# Shaping a minibinder against Alpha-SNAP

The binder covers a mostly helical surface near the C-terminal end of Alpha-SNAP from flowering plants (Mesangiospermae). Nonpolar side chains lie there among charged and polar ones, with a short loop linking the helices.

Target sequence: MAARYQKEIAELYEQDQNFEQAIVYYERAAELFQGEEVTTSANQCNLKVAQFSAQLEQYQKAVNIYEDIARQSLNNNLLKYGVKGHLLNAGICQLCKGDIVAITNSLERYQELDPTFSGTREYKFLADMAAAIDEEDIAKFTDVVKEFDSMTQLDAWKTTLLLRVKEALKVKEMEEDDLT

Starting binder, 69 residues: SSPYVSEAAKELVRLLVKKGKSADAIVEVINELAKNEAQDLQFLKVLEEAGDKEAYKFLKAKIELLSVN

This is the structural model for those sequences.
């Protein structure tokens, strides 16, 4: 079956909100496109895999895909301006994992990968979010999100993931009260 | 600021749902129409009554994400 048919099946599962099956068929399509050396189509399918993997709380899988596509994009003058968006998405997935050391190390790797990233609003957002989480400061977390949203409206995907981060931060605060 | 939303604004959102617009498109319009959280909550009720589960989930998550409470 041609790669296009696998992608069309994935799109139908996506419309039904069946992200588990959408991932299966997007992965199959990406492999077939890559084998035909249709790299643009393979990357489009893999971006869908990353998006839905994060929805299913498979955050490391999403991070790996976003970072790989960011790296590839730097070598293409038509695609390099999308790199900050891919790194933002990878960083949001890192925040969902809840490991402050991992996000701090990731931000260093992203600066090495793309030296222009440290001057972006996307980098500042991730750094400020990591600081708010490390400080367990929910009000600061909310203010950072409000500021970013006021300039670039959050889509459903980012909103869902960032709410998970906020709820995890609230749970951590409750656990500290557990031993009184 | 006013907690109220005009009936015309509510009807616009109902029409977007009826026409099958995406959750992203619907919430983008609500973001332009709503000036505060009280107005967002009125649109949330409109989406619930219209039966648009995806737009409802998105708007609800946004309200909770940005809430100070």
């Amino acid at each position: 079956m041609a790669a296009r048919y696998q992608k069309e099946i994935a799109e139908l599962y996506e419309q039904d909100q069946n992200f588990e099956q959408a991932i299966v068929y997007y992965e199959r399509a990406a492999e077939l496109f890559q084998g035909e050396e249709v790299t643009t189509s393979a990357n489009q399918c893999n971006l869908k895999v990353a998006q839905f993997s994060a929805q299913l709380e498979q955050y490391q899988k999403a991070v790996n895909i976003y970072e790989d596509i960011a790296r590839q994009s730097l070598n293409n003058n038509l695609l390099k301006y999308g790199v900050k968006g891919h790194l933002l998405n990878a960083g949001i997935c890192q925040l969902c994992k809840g490991d402050i050391v991992a996000i701090t190390n990731s931000l260093e790797r992203y600066q090495e990968l793309d030296p222009t990233f440290s001057g972006t609003r996307e980098y500042k957002f991730l750094a400020d979010m990591a600081a708010a989480i490390d400080e367990e400061d929910i009000a600061k977390f909310t203010d950072v999100v409000k500021e970013f949203d006021s300039m670039t409206q959050l889509d459903a995907w980012k909103t869902t993931l960032l709410l998970r981060v906020k709820e995890a931060l609230k749970v951590k605060e409750m656990e500290e009260d557990d031993l009184t | 600021s006013s907690p109220y939303v005009s009936e015309a604004a509510k009807e616009l959102v109902r029409l977007l749902v009826k026409k099958g617009k995406s959750a992203d498109a619907i919430v983008e319009v609500i973001n332009e129409l709503a000036k505060n959280e009280a107005q967002d909550l009125q649109f949330l009720k409109v989406l619930e009554e219209a039966g648009d589960k995806e737009a409802y989930k998105f708007l609800k998550a946004k309200i909770e994400l940005l809430s100070v409470n």

Nothing here has been made or assayed, so every structure and binding effect is a computed prediction.

At the start, the binder's fourth helix supplies most contacts, through E54, F58, E64, L65 and L66. N31 on its second helix reaches target Q153, and S67 in its tail meets target K166. Each mutant is built on and compared with the template, the best design so far. Substitutions always refer to the binder.

## E28→L

How would E28→L change the binder's engagement with the target?

Prediction: It weakens engagement greatly.

E28, on the second helix, only grazes target Q153. With leucine there, the model cannot place the binder reliably. Leucine removes a charge and adds a greasy group near a polar residue, but so slight a contact does not explain so large a loss.

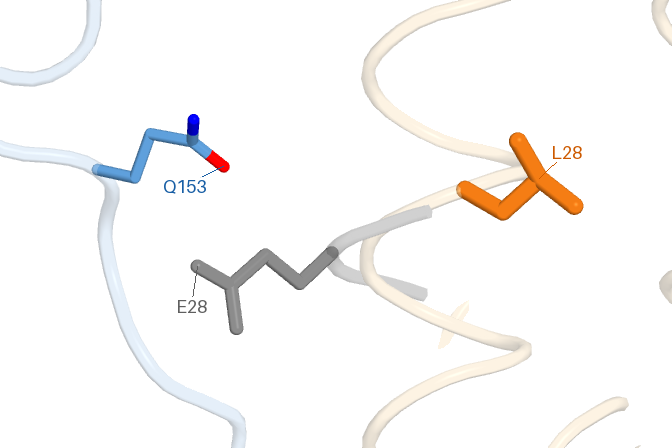
E28→L near target Q153, overlaid on the template's pose, with the old side chain gray, the new one orange and target residues blue. The close-ups each come from a single predicted structure, whose polar contacts are dashed; the description keeps to bonds found in a majority of the models.

## F58→Y/L65→M/L66→A

How is the thermodynamic favourability of binding affected by F58→Y/L65→M/L66→A?

Prediction: It goes down sharply.

In the template, F58 rests against target D155, A156 and T159. L65 nestles among V145, T159, L162 and L163, while L66 lies against V145 and K146. The mutant has no dependable binding position. Reshaping one leucine and truncating the other may spoil the nonpolar fit, though the substitutions cannot be separated here.

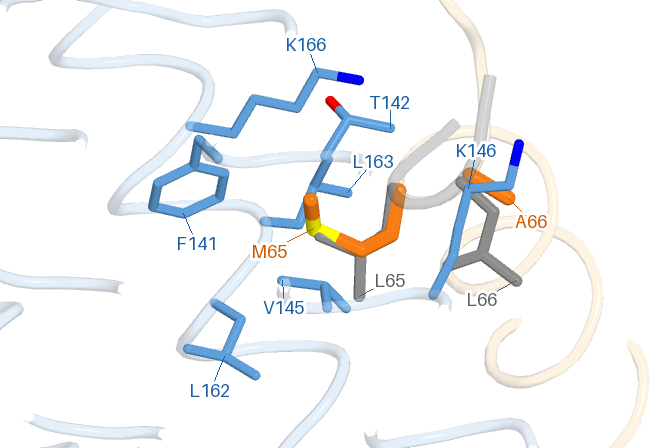
L65→M and L66→A with target F141, V145, K146, L162 and L163.

## E54→Q/E64→Y/L65→T

Up, down, or flat: binding after E54→Q/E64→Y/L65→T?

Prediction: Down, by a wide margin.

E54 originally touches target Q17, and E64 leans on target L163. The mutant's placement is too uncertain to assign new contacts. Threonine is shorter and more polar than leucine and could underfill the site of L65, but the other substitutions may contribute.

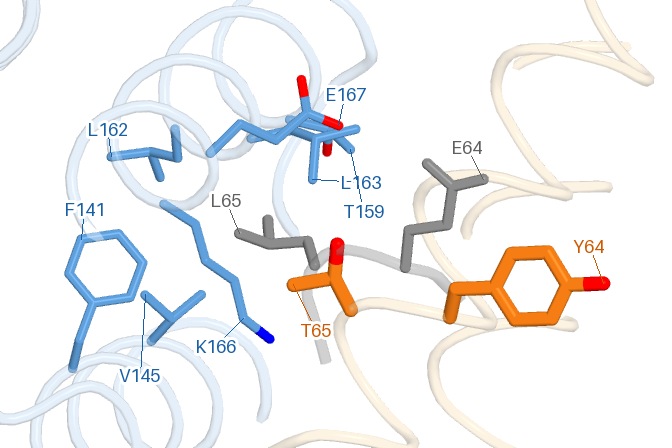
L65→T and E64→Y, overlaid on the template's pose, near target V145, L162, L163 and E167.

## N31→E/E54→D/A61→G

Does N31→E/E54→D/A61→G strengthen how the binder holds onto the target?

Prediction: No, binding gets weaker.

E31 retains asparagine's hydrogen bond to target Q153 but brings a negative charge close to target D149. D54 gains a hydrogen bond to Q17, and G61, like alanine, merely brushes T159 and L163. Charge repulsion and glycine's tendency to loosen a helix could each outweigh the new bond.

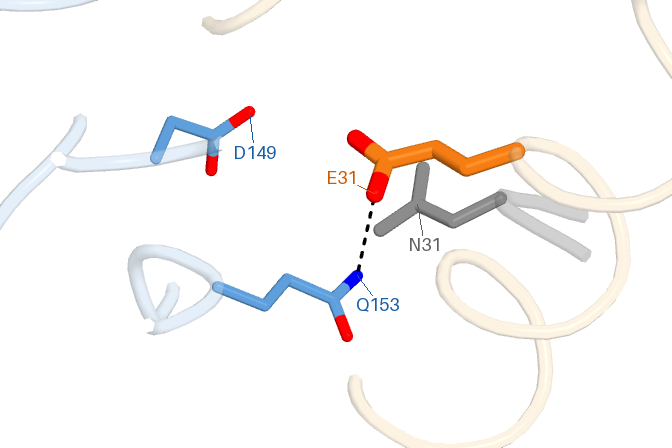
N31→E beside target D149 and Q153.

## E64→K

Is E64→K favourable or unfavourable for binding?

Prediction: Neither; it looks neutral.

Lysine lies against target L163 as glutamate does, and the backbone hydrogen bond to target K166 persists. Both side chains have a nonpolar stem, which may matter more here than the charge at the tip. The template keeps E64.

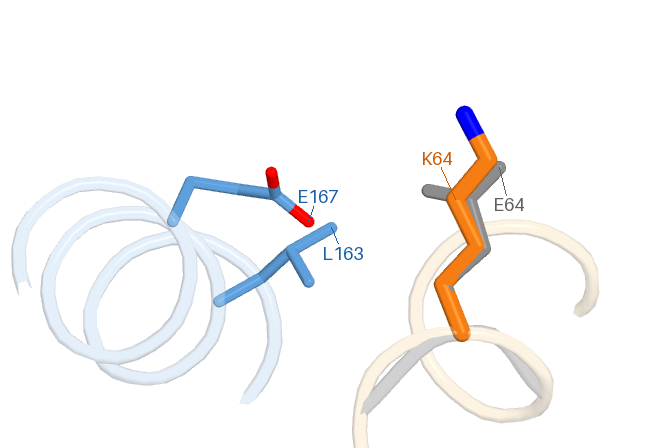
E64→K beside target L163 and E167.

## V68→H

How would V68→H change the binder's engagement with the target?

Prediction: It strengthens engagement.

Valine, in the binder's tail, hardly reaches target K146. Histidine settles against A139 and T142 and forms a hydrogen bond to D143. Its ring offers both a flat surface and polar nitrogens, which plausibly suits this mixed patch. H68 joins the template.

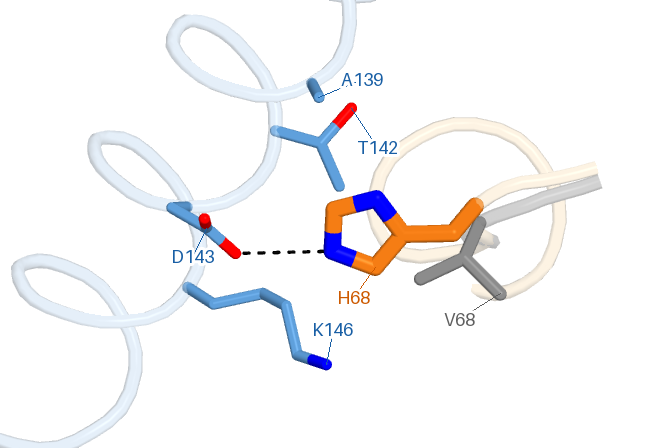
V68→H among target A139, T142, D143 and K146.

## E28→Y/L65→K/L66→I

How is the thermodynamic favourability of binding affected by E28→Y/L65→K/L66→I?

Prediction: It drops steeply.

In this template E28 rests on target Q153, and both leucines contact target V145. The model finds no convincing arrangement for the mutant. Lysine at 65 would push a charge into nonpolar surroundings, a likely cost, although the bulky tyrosine and the differently branched isoleucine may share the blame.

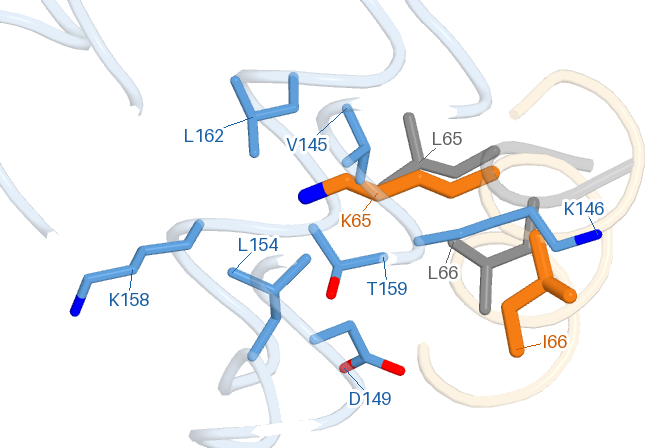
L65→K and L66→I, overlaid on the template's pose, near target V145, K146, T159 and L162.

## L65→N

Up, down, or flat: binding after L65→N?

Prediction: Far down.

Leucine fills the space among target V145, T159, L162 and L163, with a backbone hydrogen bond to K166. Asparagine alone is enough to leave the binder without a reliable placement. Its amide probably gives up water and finds few partners in return. Since methionine also appears in a much poorer mutant, shape may matter alongside hydrophobicity.

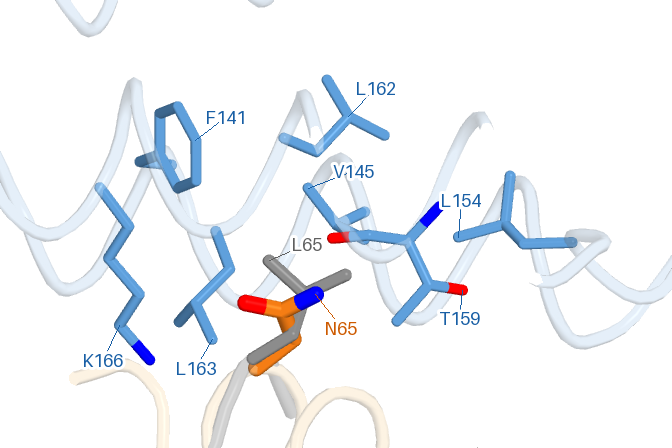
L65→N, overlaid on the template's pose, among target V145, T159, L162 and L163.

## N69→D

Does N69→D strengthen how the binder holds onto the target?

Prediction: No, binding stays roughly where it is.

The binder's last residue only skims target K170, whether it is asparagine or aspartate. Opposite charges might attract, but no salt bridge appears, perhaps because a chain end is mobile and exposed to water. N69 stays.

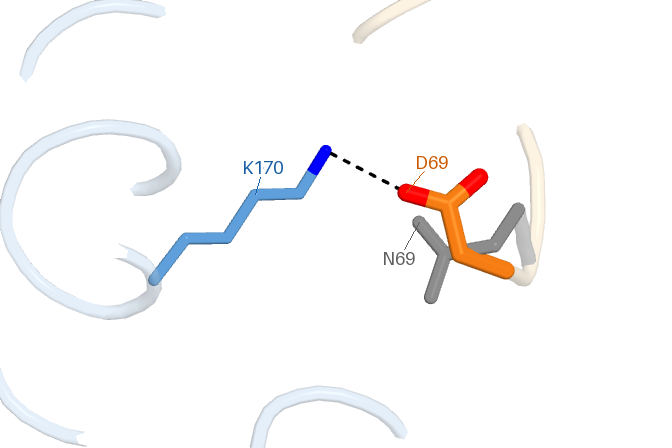
N69→D near target K170.

## F58→Y

Is F58→Y favourable or unfavourable for binding?

Prediction: Neither; it makes little difference.

Tyrosine preserves the ring's contacts with target D155, A156 and T159 and adds hydrogen bonds to the backbone of L154 and A156. These may only repay the cost of taking its hydroxyl out of water. The result also suggests that the leucine substitutions drive the loss in F58→Y/L65→M/L66→A, although that template differs. F58 stays.

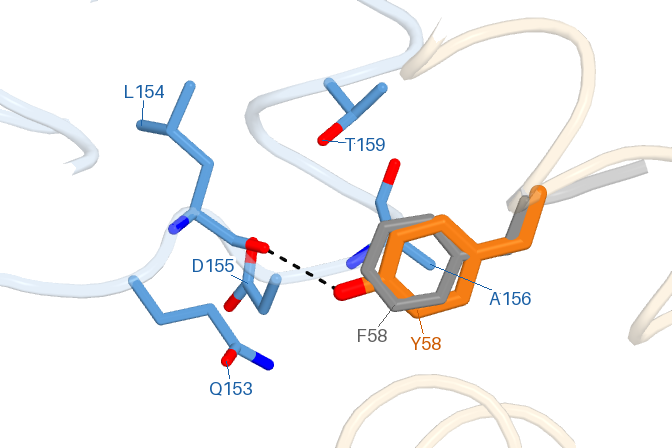
F58→Y beside target L154, D155, A156 and T159.

## E28→A/E54→Q/L65→A

How would E28→A/E54→Q/L65→A change the binder's engagement with the target?

Prediction: It weakens engagement severely.

In the template, E28 meets target Q153, E54 scarcely touches Q17, and L65 occupies the nonpolar site. No trustworthy complex emerges for the mutant. Alanine would leave much of leucine's space empty, which fits the other results at 65 without isolating the cause.

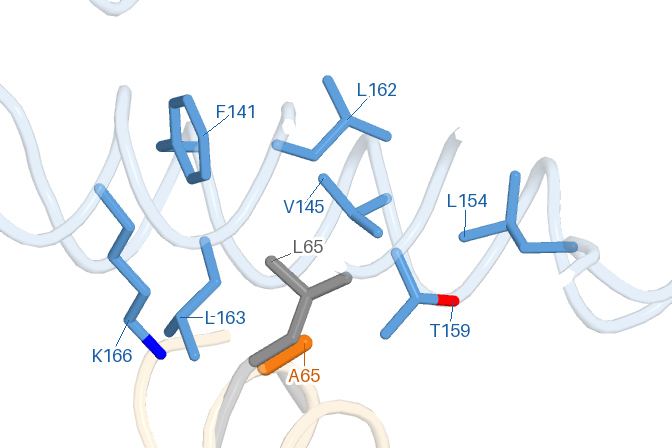
L65→A, overlaid on the template's pose, among target V145, T159, L162 and L163.

## E54→K

How is the thermodynamic favourability of binding affected by E54→K?

Prediction: It is essentially unaffected.

Where glutamate just brushes target Q17, lysine lies against it and forms a hydrogen bond to the backbone of Q15. Elsewhere, binder E64 no longer sits close to the like-charged target E167. These apparent gains bring no clear benefit, so position 54 may be peripheral. E54 stays.

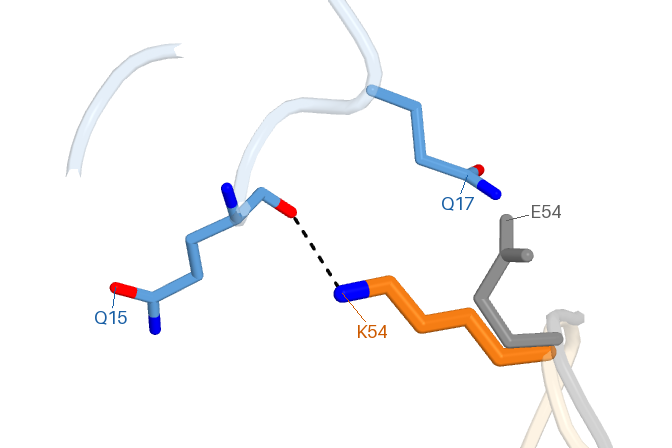
E54→K beside target Q15 and Q17.

## E28→D/E32→R/A61→E

Up, down, or flat: binding after E28→D/E32→R/A61→E?

Prediction: Up.

D28 keeps the contact with target Q153, and position 32 has no lasting target contact before or after. The visible change is at 61, on the fourth helix. Alanine hardly reaches T159 and L163, whereas glutamate lies along T160 and L163 and accepts a hydrogen bond from T160. Binder K57 also gains a hydrogen bond to T160.

Better coverage of this threonine is a plausible explanation, but no mutant tests E61 alone. All three substitutions enter the template.

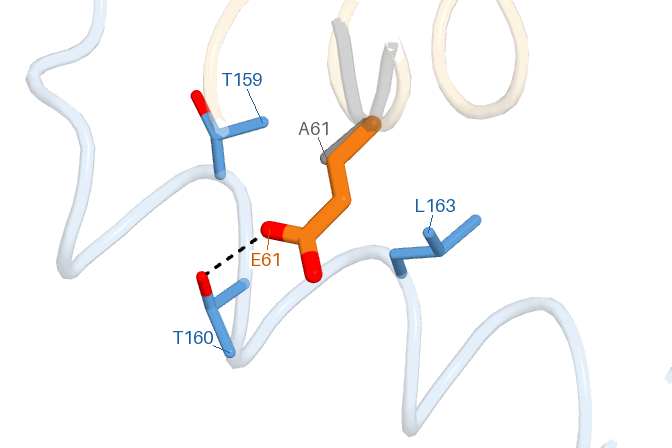
A61→E beside target T159, T160 and L163.

## E61→Q/K62→M/E64→K

Does E61→Q/K62→M/E64→K strengthen how the binder holds onto the target?

Prediction: No, binding gets much weaker.

In the template, E61 bonds to target T160, K62 forms a salt bridge with D149, and E64 rests on L163. The mutant cannot be positioned with any certainty. Methionine cannot form that salt bridge, and glutamine removes the charge beside T160. E64→K alone looks neutral on an earlier template, so suspicion falls on the other two substitutions or on the combination.

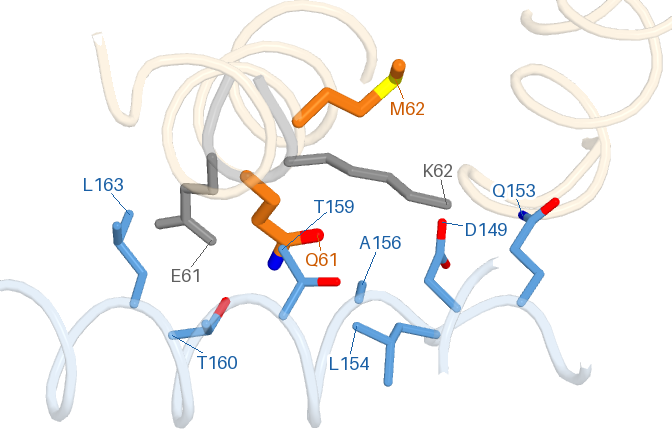
E61→Q and K62→M, overlaid on the template's pose, near target D149, T160 and L163.

## F58→H

Is F58→H favourable or unfavourable for binding?

Prediction: Neither; binding is about the same.

Histidine covers target D155, A156 and T159 as phenylalanine does, adding a hydrogen bond to the backbone of A156. Binder D24 now touches target D155, bringing like charges together, which might offset any gain. The site seems to accept several flat rings. The template keeps F58.

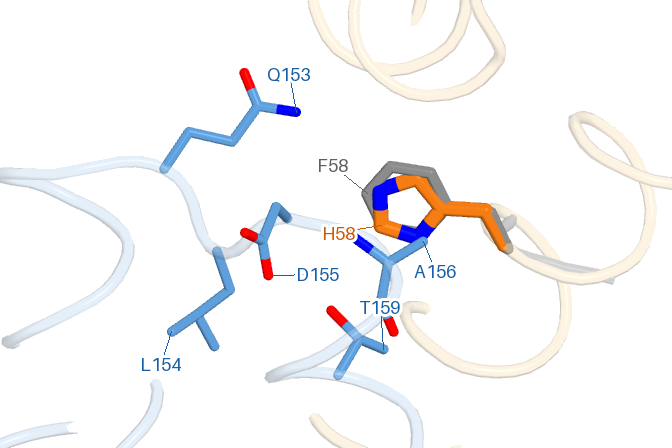
F58→H beside target D155, A156 and T159.

## D28→A/F58→H/H68→V

How would D28→A/F58→H/H68→V change the binder's engagement with the target?

Prediction: It leaves engagement about unchanged.

A28 retains only a glancing contact with target Q153. H58 keeps the ring contacts and bonds to the backbone of L154, while binder D24 again approaches D155. V68 gives up histidine's contacts with A139, T142 and D143 and just skims K146.

The contacts do not explain why these losses cost so little. The benefit of H68 may depend on the rest of the design, and position 28 evidently need not always be acidic. The template stands.

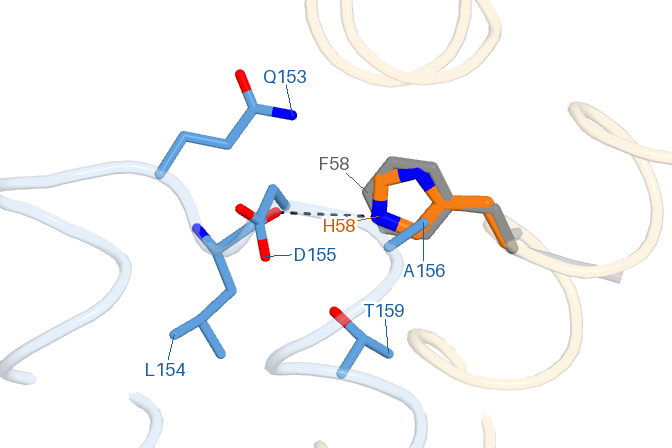
F58→H beside target L154, D155, A156 and T159.

## The resulting design

The best design carries E28→D/E32→R/A61→E/V68→H. It is predicted to bind better than the start, with a confidently modelled interface.

Final sequence: SSPYVSEAAKELVRLLVKKGKSADAIVDVINRLAKNEAQDLQFLKVLEEAGDKEAYKFLKEKIELLSHN

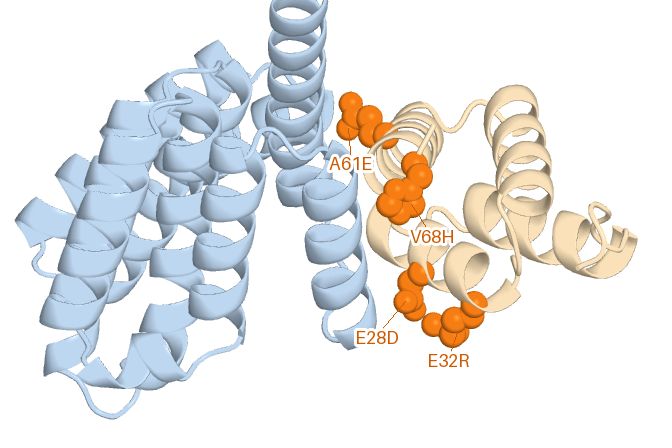
The final complex, with the target pale blue, the binder pale orange and side chains that differ from the start as orange spheres.

## What this target wants

The predictions favour leucine at binder position 65, set among target V145, T159, L162 and L163. Every mutant replacing it fares far worse, although only asparagine is tested alone. Neighbouring L66 is worth keeping, on evidence from combined substitutions. Position 58 suits a flat ring over target D155, A156 and T159, with phenylalanine, tyrosine and histidine performing similarly.

Around this core, the models favour matched polar partners: binder E61 and K57 at target T160, K62 at D149, and H68 at D143. Only H68 shows a gain in isolation, and it appears dispensable in one later combination. Positions 54, 64 and 69 tolerate the charge changes tried singly, without a predicted gain.

The predictions argue against small or polar residues at 65 and leucine at 28. More tentatively, they discourage an acid at 31 near target D149, glycine at 61, and removing the charges at 61 and 62 together. An added hydrogen bond does not by itself ensure better predicted binding.